# Substitutions in a minibinder against molybdenum cofactor cytidylyltransferase

A leucine just past the end of a strand marks this site on molybdenum cofactor cytidylyltransferase from Glaciecola. A 74-residue minibinder is modelled with a strand and two helices around it. All structures and binding effects here are calculated, and only experiments could confirm them.

Target sequence: MNTEEKYYSIEAILLAAGESSRFNDTKQLAFVDKKPMLVGTVEMLKQVNFNSITVVLGANASNIENVLQQVNLEPGLESITLPSVTSIIAHKWQQGMGASIAAGVTNLAQEITHVFIGLTDQVEVRSEQCSLMVIESRKNPNKIVAAFYNGKLGAPAIFPKAYFAELALLENDKGARNILRANATTIISIDMPEAARDIDTKKDLLSYESNTQT

Starting binder: QRRELELSGLPPSLSEEERRRYFSEVKSAARELFGDFIANERESGEDFVRKVLDLLRRRGLTFPGSLKFERLEN

Each trial alters the working design, the best binder so far, and is compared with it.

## Trial 1: Gly35→Trp

Gly35, in the binder's first helix, hydrogen-bonds through its backbone to target Arg138. What does tryptophan do here?

Result: Predicted affinity is far lower. The model cannot place the variant reliably, perhaps because the large ring has no room.

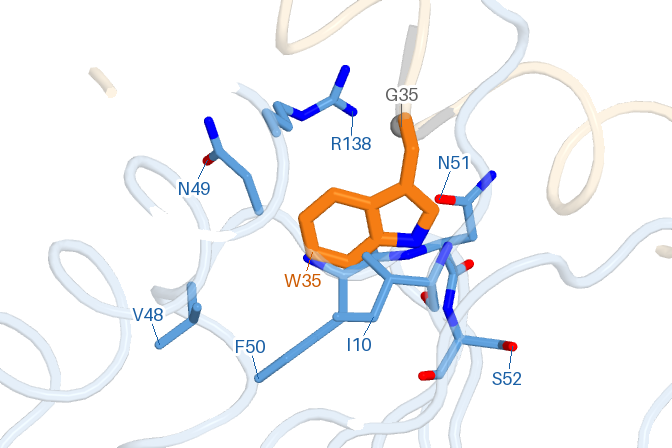
Gly35→Trp near target Asn51 and Arg138, overlaid on the earlier pose, with the old side chain gray, the new orange and target residues blue. These views use one predicted model apiece and draw its polar contacts as dashes; the text counts only contacts that most of the models share.

## Trial 2: Lys27→Pro/Arg31→Ala

In the same helix, Lys27 touches target Ile80 and forms a salt bridge with Glu74. Arg31 pairs with target Glu11 and hydrogen-bonds to Asn51 and Ser52. How do proline and alanine compare?

Result: The variant is much less likely to bind, by the model, and its position is uncertain. Neither replacement can form a salt bridge, and proline probably distorts the helix.

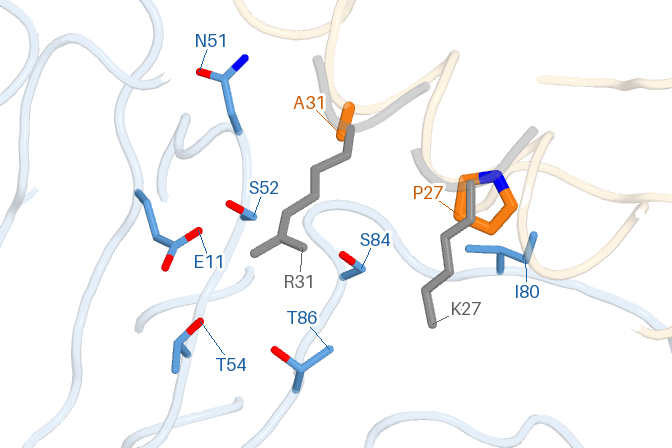
Lys27→Pro/Arg31→Ala near target Glu11, Ser52 and Ile80.

## Trial 3: Arg2→Asp/Lys27→Leu/Arg31→Gly

Arg2, on the binder's first strand, touches target Thr81 near the like-charged Lys46. What follows when its charge reverses and Lys27 and Arg31 lose their salt-bridging groups?

Result: The predicted effect is strongly negative, with no dependable binding geometry. Glycine may loosen the helix, though the three effects cannot be separated.

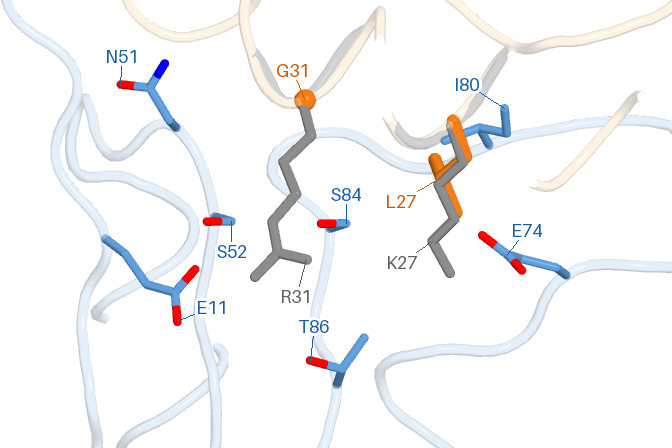
Lys27→Leu/Arg31→Gly, overlaid on the earlier pose, near target Glu11, Glu74 and Ile80.

## Trial 4: Arg3→Val

The binder's Arg3 makes a backbone-to-backbone hydrogen bond with target Leu82. How does valine fare?

Result: Predicted affinity is about the same, so the working design stands. Valine keeps the bond and adds contact with Leu82, while binder Phe23 loses target Ser79 and Arg31 loses its salt bridge. Gains and losses may cancel.

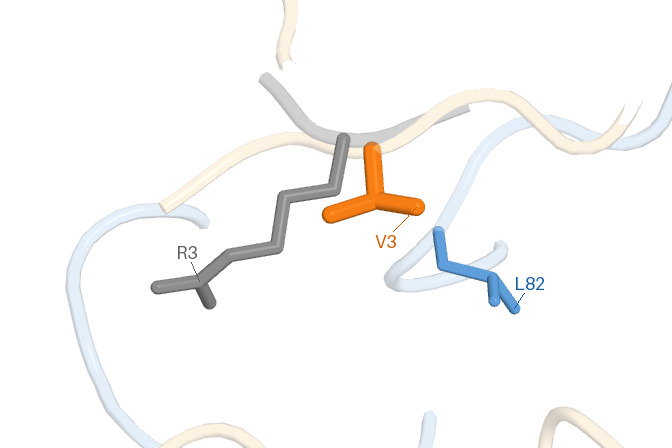
Arg3→Val beside target Leu82.

## Trial 5: Glu6→Gln/Leu7→Glu/Asp36→Glu

The binder's Glu6 only grazes the target, whereas Leu7 bonds backbone to backbone with target Glu78 and lies against Ser79 and Ile80. Binder Asp36 pairs with target Arg138. What do these substitutions do together?

Result: They are predicted to impair binding severely, leaving the pose unresolved. An acid at position 7, beside target Glu78 and hydrophobic Ile80, is a plausible cause.

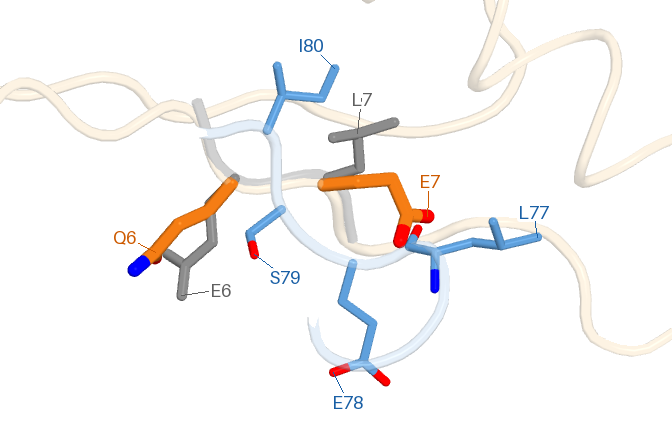
Glu6→Gln/Leu7→Glu, overlaid on the earlier pose, near target Glu78 and Ile80.

## Trial 6: Leu7→Tyr

How does an aromatic ring compare with the binder's leucine against target Glu78, Ser79 and Ile80?

Result: Predicted affinity is far lower, and no trustworthy pose emerges. This lone substitution suggests that the spot suits a compact aliphatic side chain.

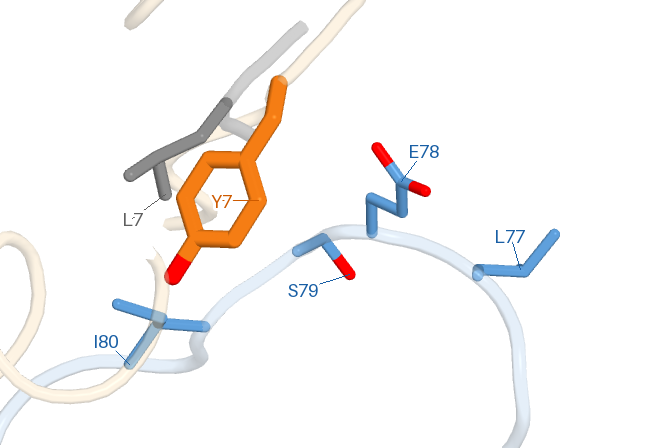
Leu7→Tyr beside target Glu78, Ser79 and Ile80.

## Trial 7: Glu6→Tyr/Phe48→Val

Binder Glu6 brushes target Glu78 and Ser79, while Phe48, in the second helix, rests on target Leu82. What happens as one position gains a ring and the other loses one?

Result: By the model, binding becomes much less likely and the placement doubtful. Valine may leave a gap beside Leu82, but the tyrosine could also contribute.

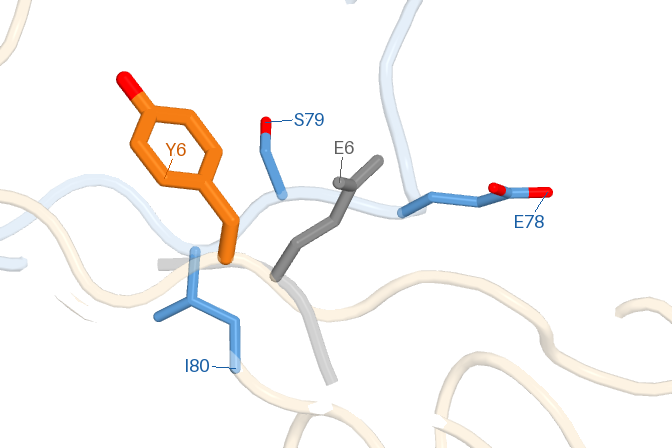
Glu6→Tyr near target Glu78, Ser79 and Ile80.

## Trial 8: Leu7→Trp/Phe34→Asp/Gly35→Tyr

The binder's Leu7 meets target Glu78 through Ile80, Phe34 covers Leu82 and Pro83, and Gly35 bonds to Arg138. What is the effect of two new rings and an acid?

Result: The predicted effect is strongly negative, and the model settles on no clear pose. Bulk at positions 7 and 35 echoes earlier losses, and aspartate probably suits the nonpolar patch poorly.

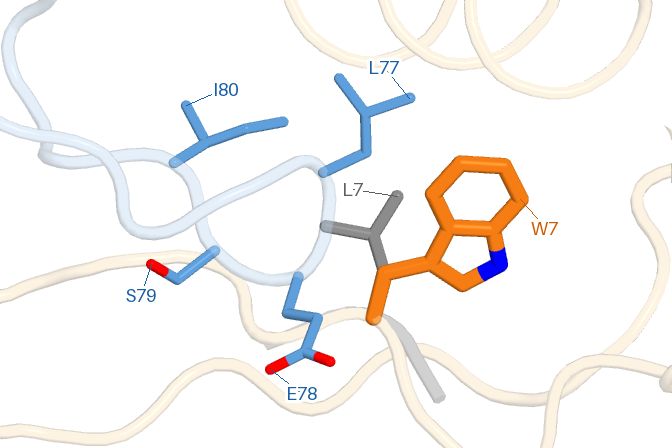
Leu7→Trp, overlaid on the earlier pose, near target Leu77 through Ile80.

## Trial 9: Arg31→Glu/Phe34→Tyr

Binder Arg31 engages target Glu11, Asn51 and Ser52, and Phe34 lies on Leu82 and Pro83. What do a reversed charge and an added hydroxyl bring?

Result: Predicted affinity is higher, and this becomes the working design. Glu31 gives up the salt bridge and the Ser52 hydrogen bond, keeps its backbone bond to Asn51, and hydrogen-bonds to target Ser84. Tyr34 retains the ring's contacts. The new bond may help, but neither substitution is tested alone.

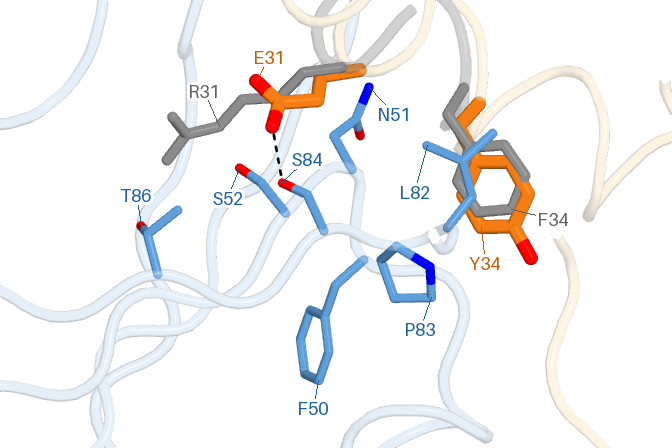
Arg31→Glu/Phe34→Tyr near target Asn51, Leu82, Pro83 and Ser84.

## Trial 10: Glu32→Gln

Binder Glu32 bonds through its backbone to target Asn51 and touches target Tyr7 and the like-charged Glu111. How does its neutral counterpart fare?

Result: Glutamine is predicted to improve binding and is carried forward. It keeps those contacts and adds a backbone hydrogen bond to target Tyr7. Relief of repulsion from Glu111 is the likely reason. The gain comes even though binder Lys27 and Phe23 both lose target Glu74.

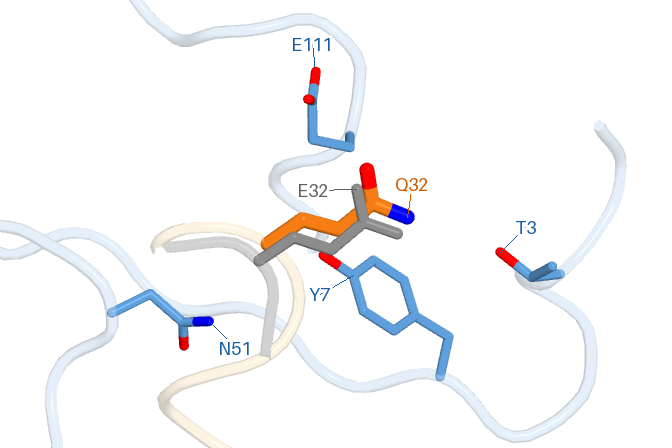
Glu32→Gln near target Tyr7, Asn51 and Glu111.

## Trial 11: Arg3→His

The binder's Arg3 still shares a backbone bond with target Leu82. What does histidine do there?

Result: Predicted affinity is lower. The bond survives, but binder Arg2 now sits against target Lys46. That repulsion may contribute, though position 3's own contacts do not explain the drop.

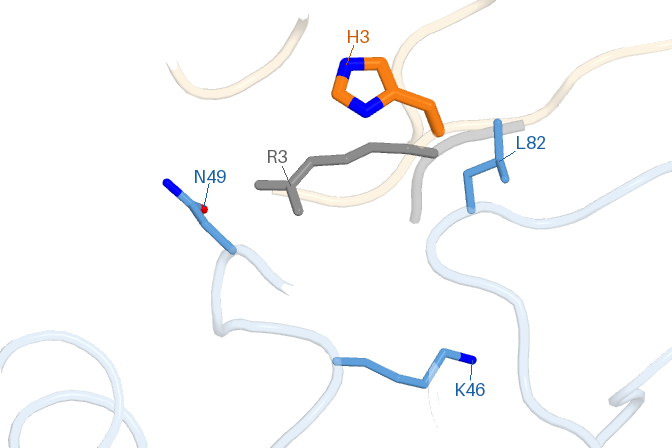
Arg3→His near target Lys46, Asn49 and Leu82.

## Trial 12: Arg3→Trp/Gln32→Glu/Tyr34→Phe

Binder Arg3 and Tyr34 both meet target Leu82, while Gln32 touches target Tyr7, Asn51 and Glu111. What follows from tryptophan plus two returns to starting residues?

Result: This variant is much less likely to bind, by the model. Trp3 and Phe34 keep the existing contacts, but Glu32 loses target Tyr7 and again faces Glu111. Renewed repulsion probably accounts for part of the loss.

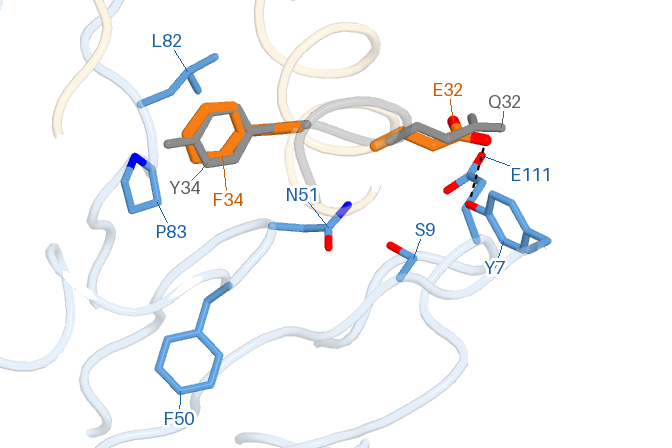
Gln32→Glu/Tyr34→Phe near target Tyr7, Leu82, Pro83 and Glu111.

## Trial 13: Glu16→Gly/Phe23→Lys/Glu31→Asp

Along the binder's first helix, Glu16 skims target Leu77, Phe23 rests on Leu77 and Ile80, and Glu31 bonds to Asn51 and Ser84. How does this set of substitutions perform?

Result: It is predicted to impair binding greatly. Lys23 keeps Ile80 and bonds to the backbone of target Ser79, but binder positions 16, 20 and 23 all lose Leu77. Asp31 still bonds to both partners, so uncovering Leu77 seems the likelier cause.

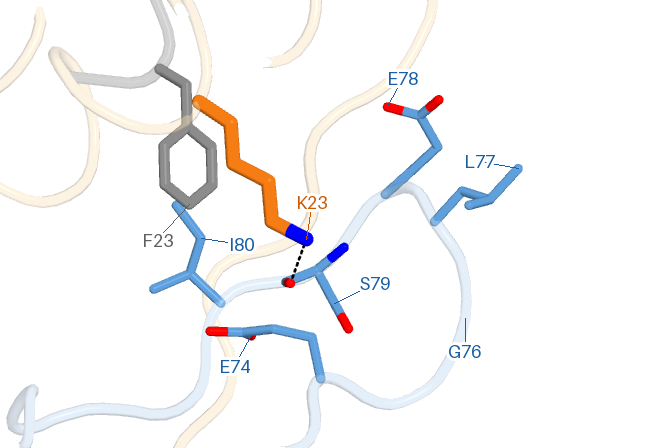
Phe23→Lys near target Leu77, Ser79 and Ile80.

## Trial 14: Phe23→Leu/Ile38→Leu/Arg58→Gln

Binder Phe23 contacts target Leu77 and Ile80, Ile38 contacts Asn49, and Arg58 has no lasting target partner. What is the effect of two leucines and a glutamine?

Result: Predicted affinity is far lower. Both leucines keep the same partners, and binder Glu16 replaces Arg20 against Leu77. The contacts leave so large a loss unexplained, though leucine may fill the ring's space less well.

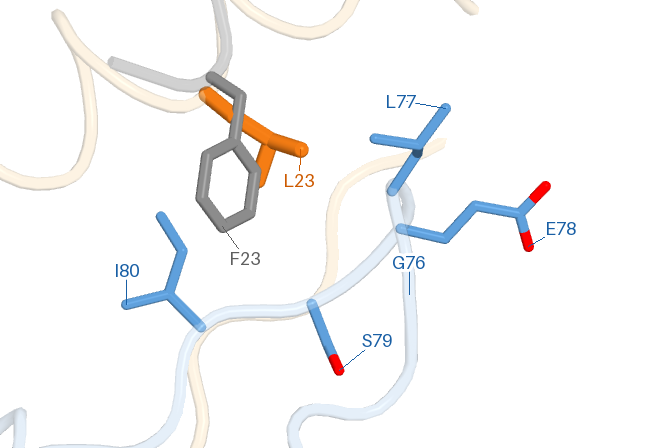
Phe23→Leu near target Leu77 and Ile80.

## Trial 15: Asp36→Glu/Ile38→Ala/Glu73→Pro

The binder's Asp36 forms a salt bridge with target Arg138, Ile38 touches Asn49, and Glu73 sits in a loop without steady target contact. How do a longer acid, an alanine and a proline fare?

Result: The predicted effect is positive, and all three enter the working design. Glu36 only grazes target Tyr8 and Arg138, and Pro73 gains no partner. Ala38 adds a backbone hydrogen bond to Asn49, perhaps because its small size allows a closer approach, but its share is not isolated.

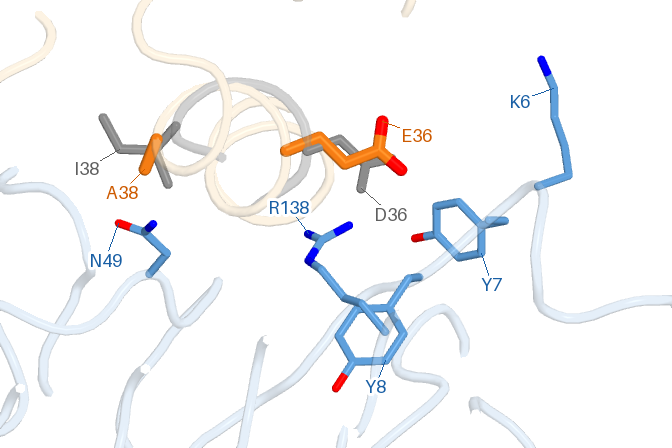
Asp36→Glu/Ile38→Ala near target Tyr8, Asn49 and Arg138.

## Trial 16: Glu36→Lys

Binder Glu36 makes only light contact with target Tyr8 and Arg138. What does reversing its charge do?

Result: By the model, the variant is much less likely to bind. Lys36 leaves both residues and merely brushes target Glu111. A positive charge near Arg138 is probably unfavorable even without close contact.

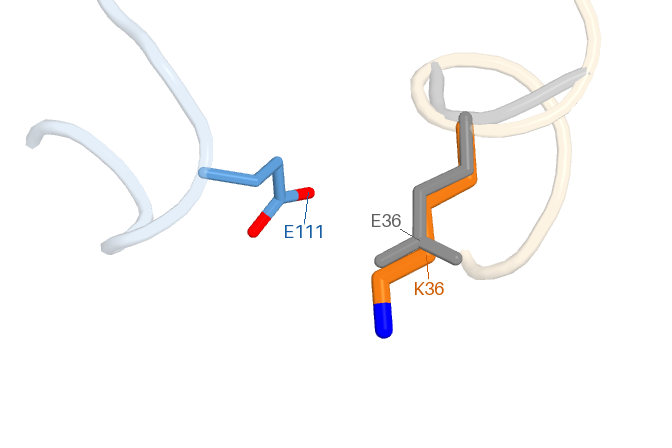
Glu36→Lys near target Glu111, with the old binder overlaid on the new pose.

## The final design

The best design comes from trial 15 and carries Arg31→Glu/Glu32→Gln/Phe34→Tyr/Asp36→Glu/Ile38→Ala/Glu73→Pro. Its predicted affinity is far higher than the starting binder's, and its interface is modelled with confidence.

Final binder: QRRELELSGLPPSLSEEERRRYFSEVKSAAEQLYGEFAANERESGEDFVRKVLDLLRRRGLTFPGSLKFERLPN

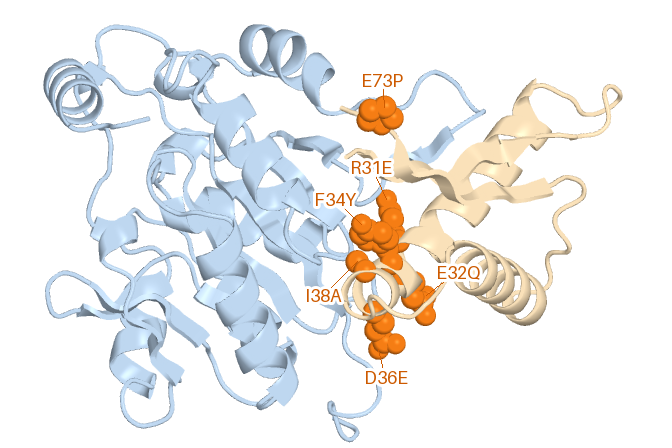
The final complex, with the target pale blue, the binder pale orange and side chains that differ from the start as orange spheres.

## What this target wants

The predictions favor a binder strand whose positions 3, 5 and 7 pair with the backbone of target Leu82, Ile80 and Glu78. Nonpolar side chains surround this pairing: binder Leu5, Leu7, Phe23 and Val26 meet Ile80, Phe23 also covers Leu77, and Tyr34 and Phe48 meet Leu82. Leucine is preferred at position 7. Rings appear best at 23, 34 and 48, although these are only changed alongside other positions.

At the polar edge, the model favors neutral Gln32 beside target Glu111 and an acid over lysine at position 36. The best combination also has Glu31 bonding to target Ser84 and a small Ala38 against Asn49, and does without the starting salt bridges.

The predictions argue against bulky rings at binder positions 7 and 35, histidine at 3, and like charges facing each other. With less certainty, they also disfavor charges at 7, 23 or 34 and proline or glycine introduced into the contacting helix.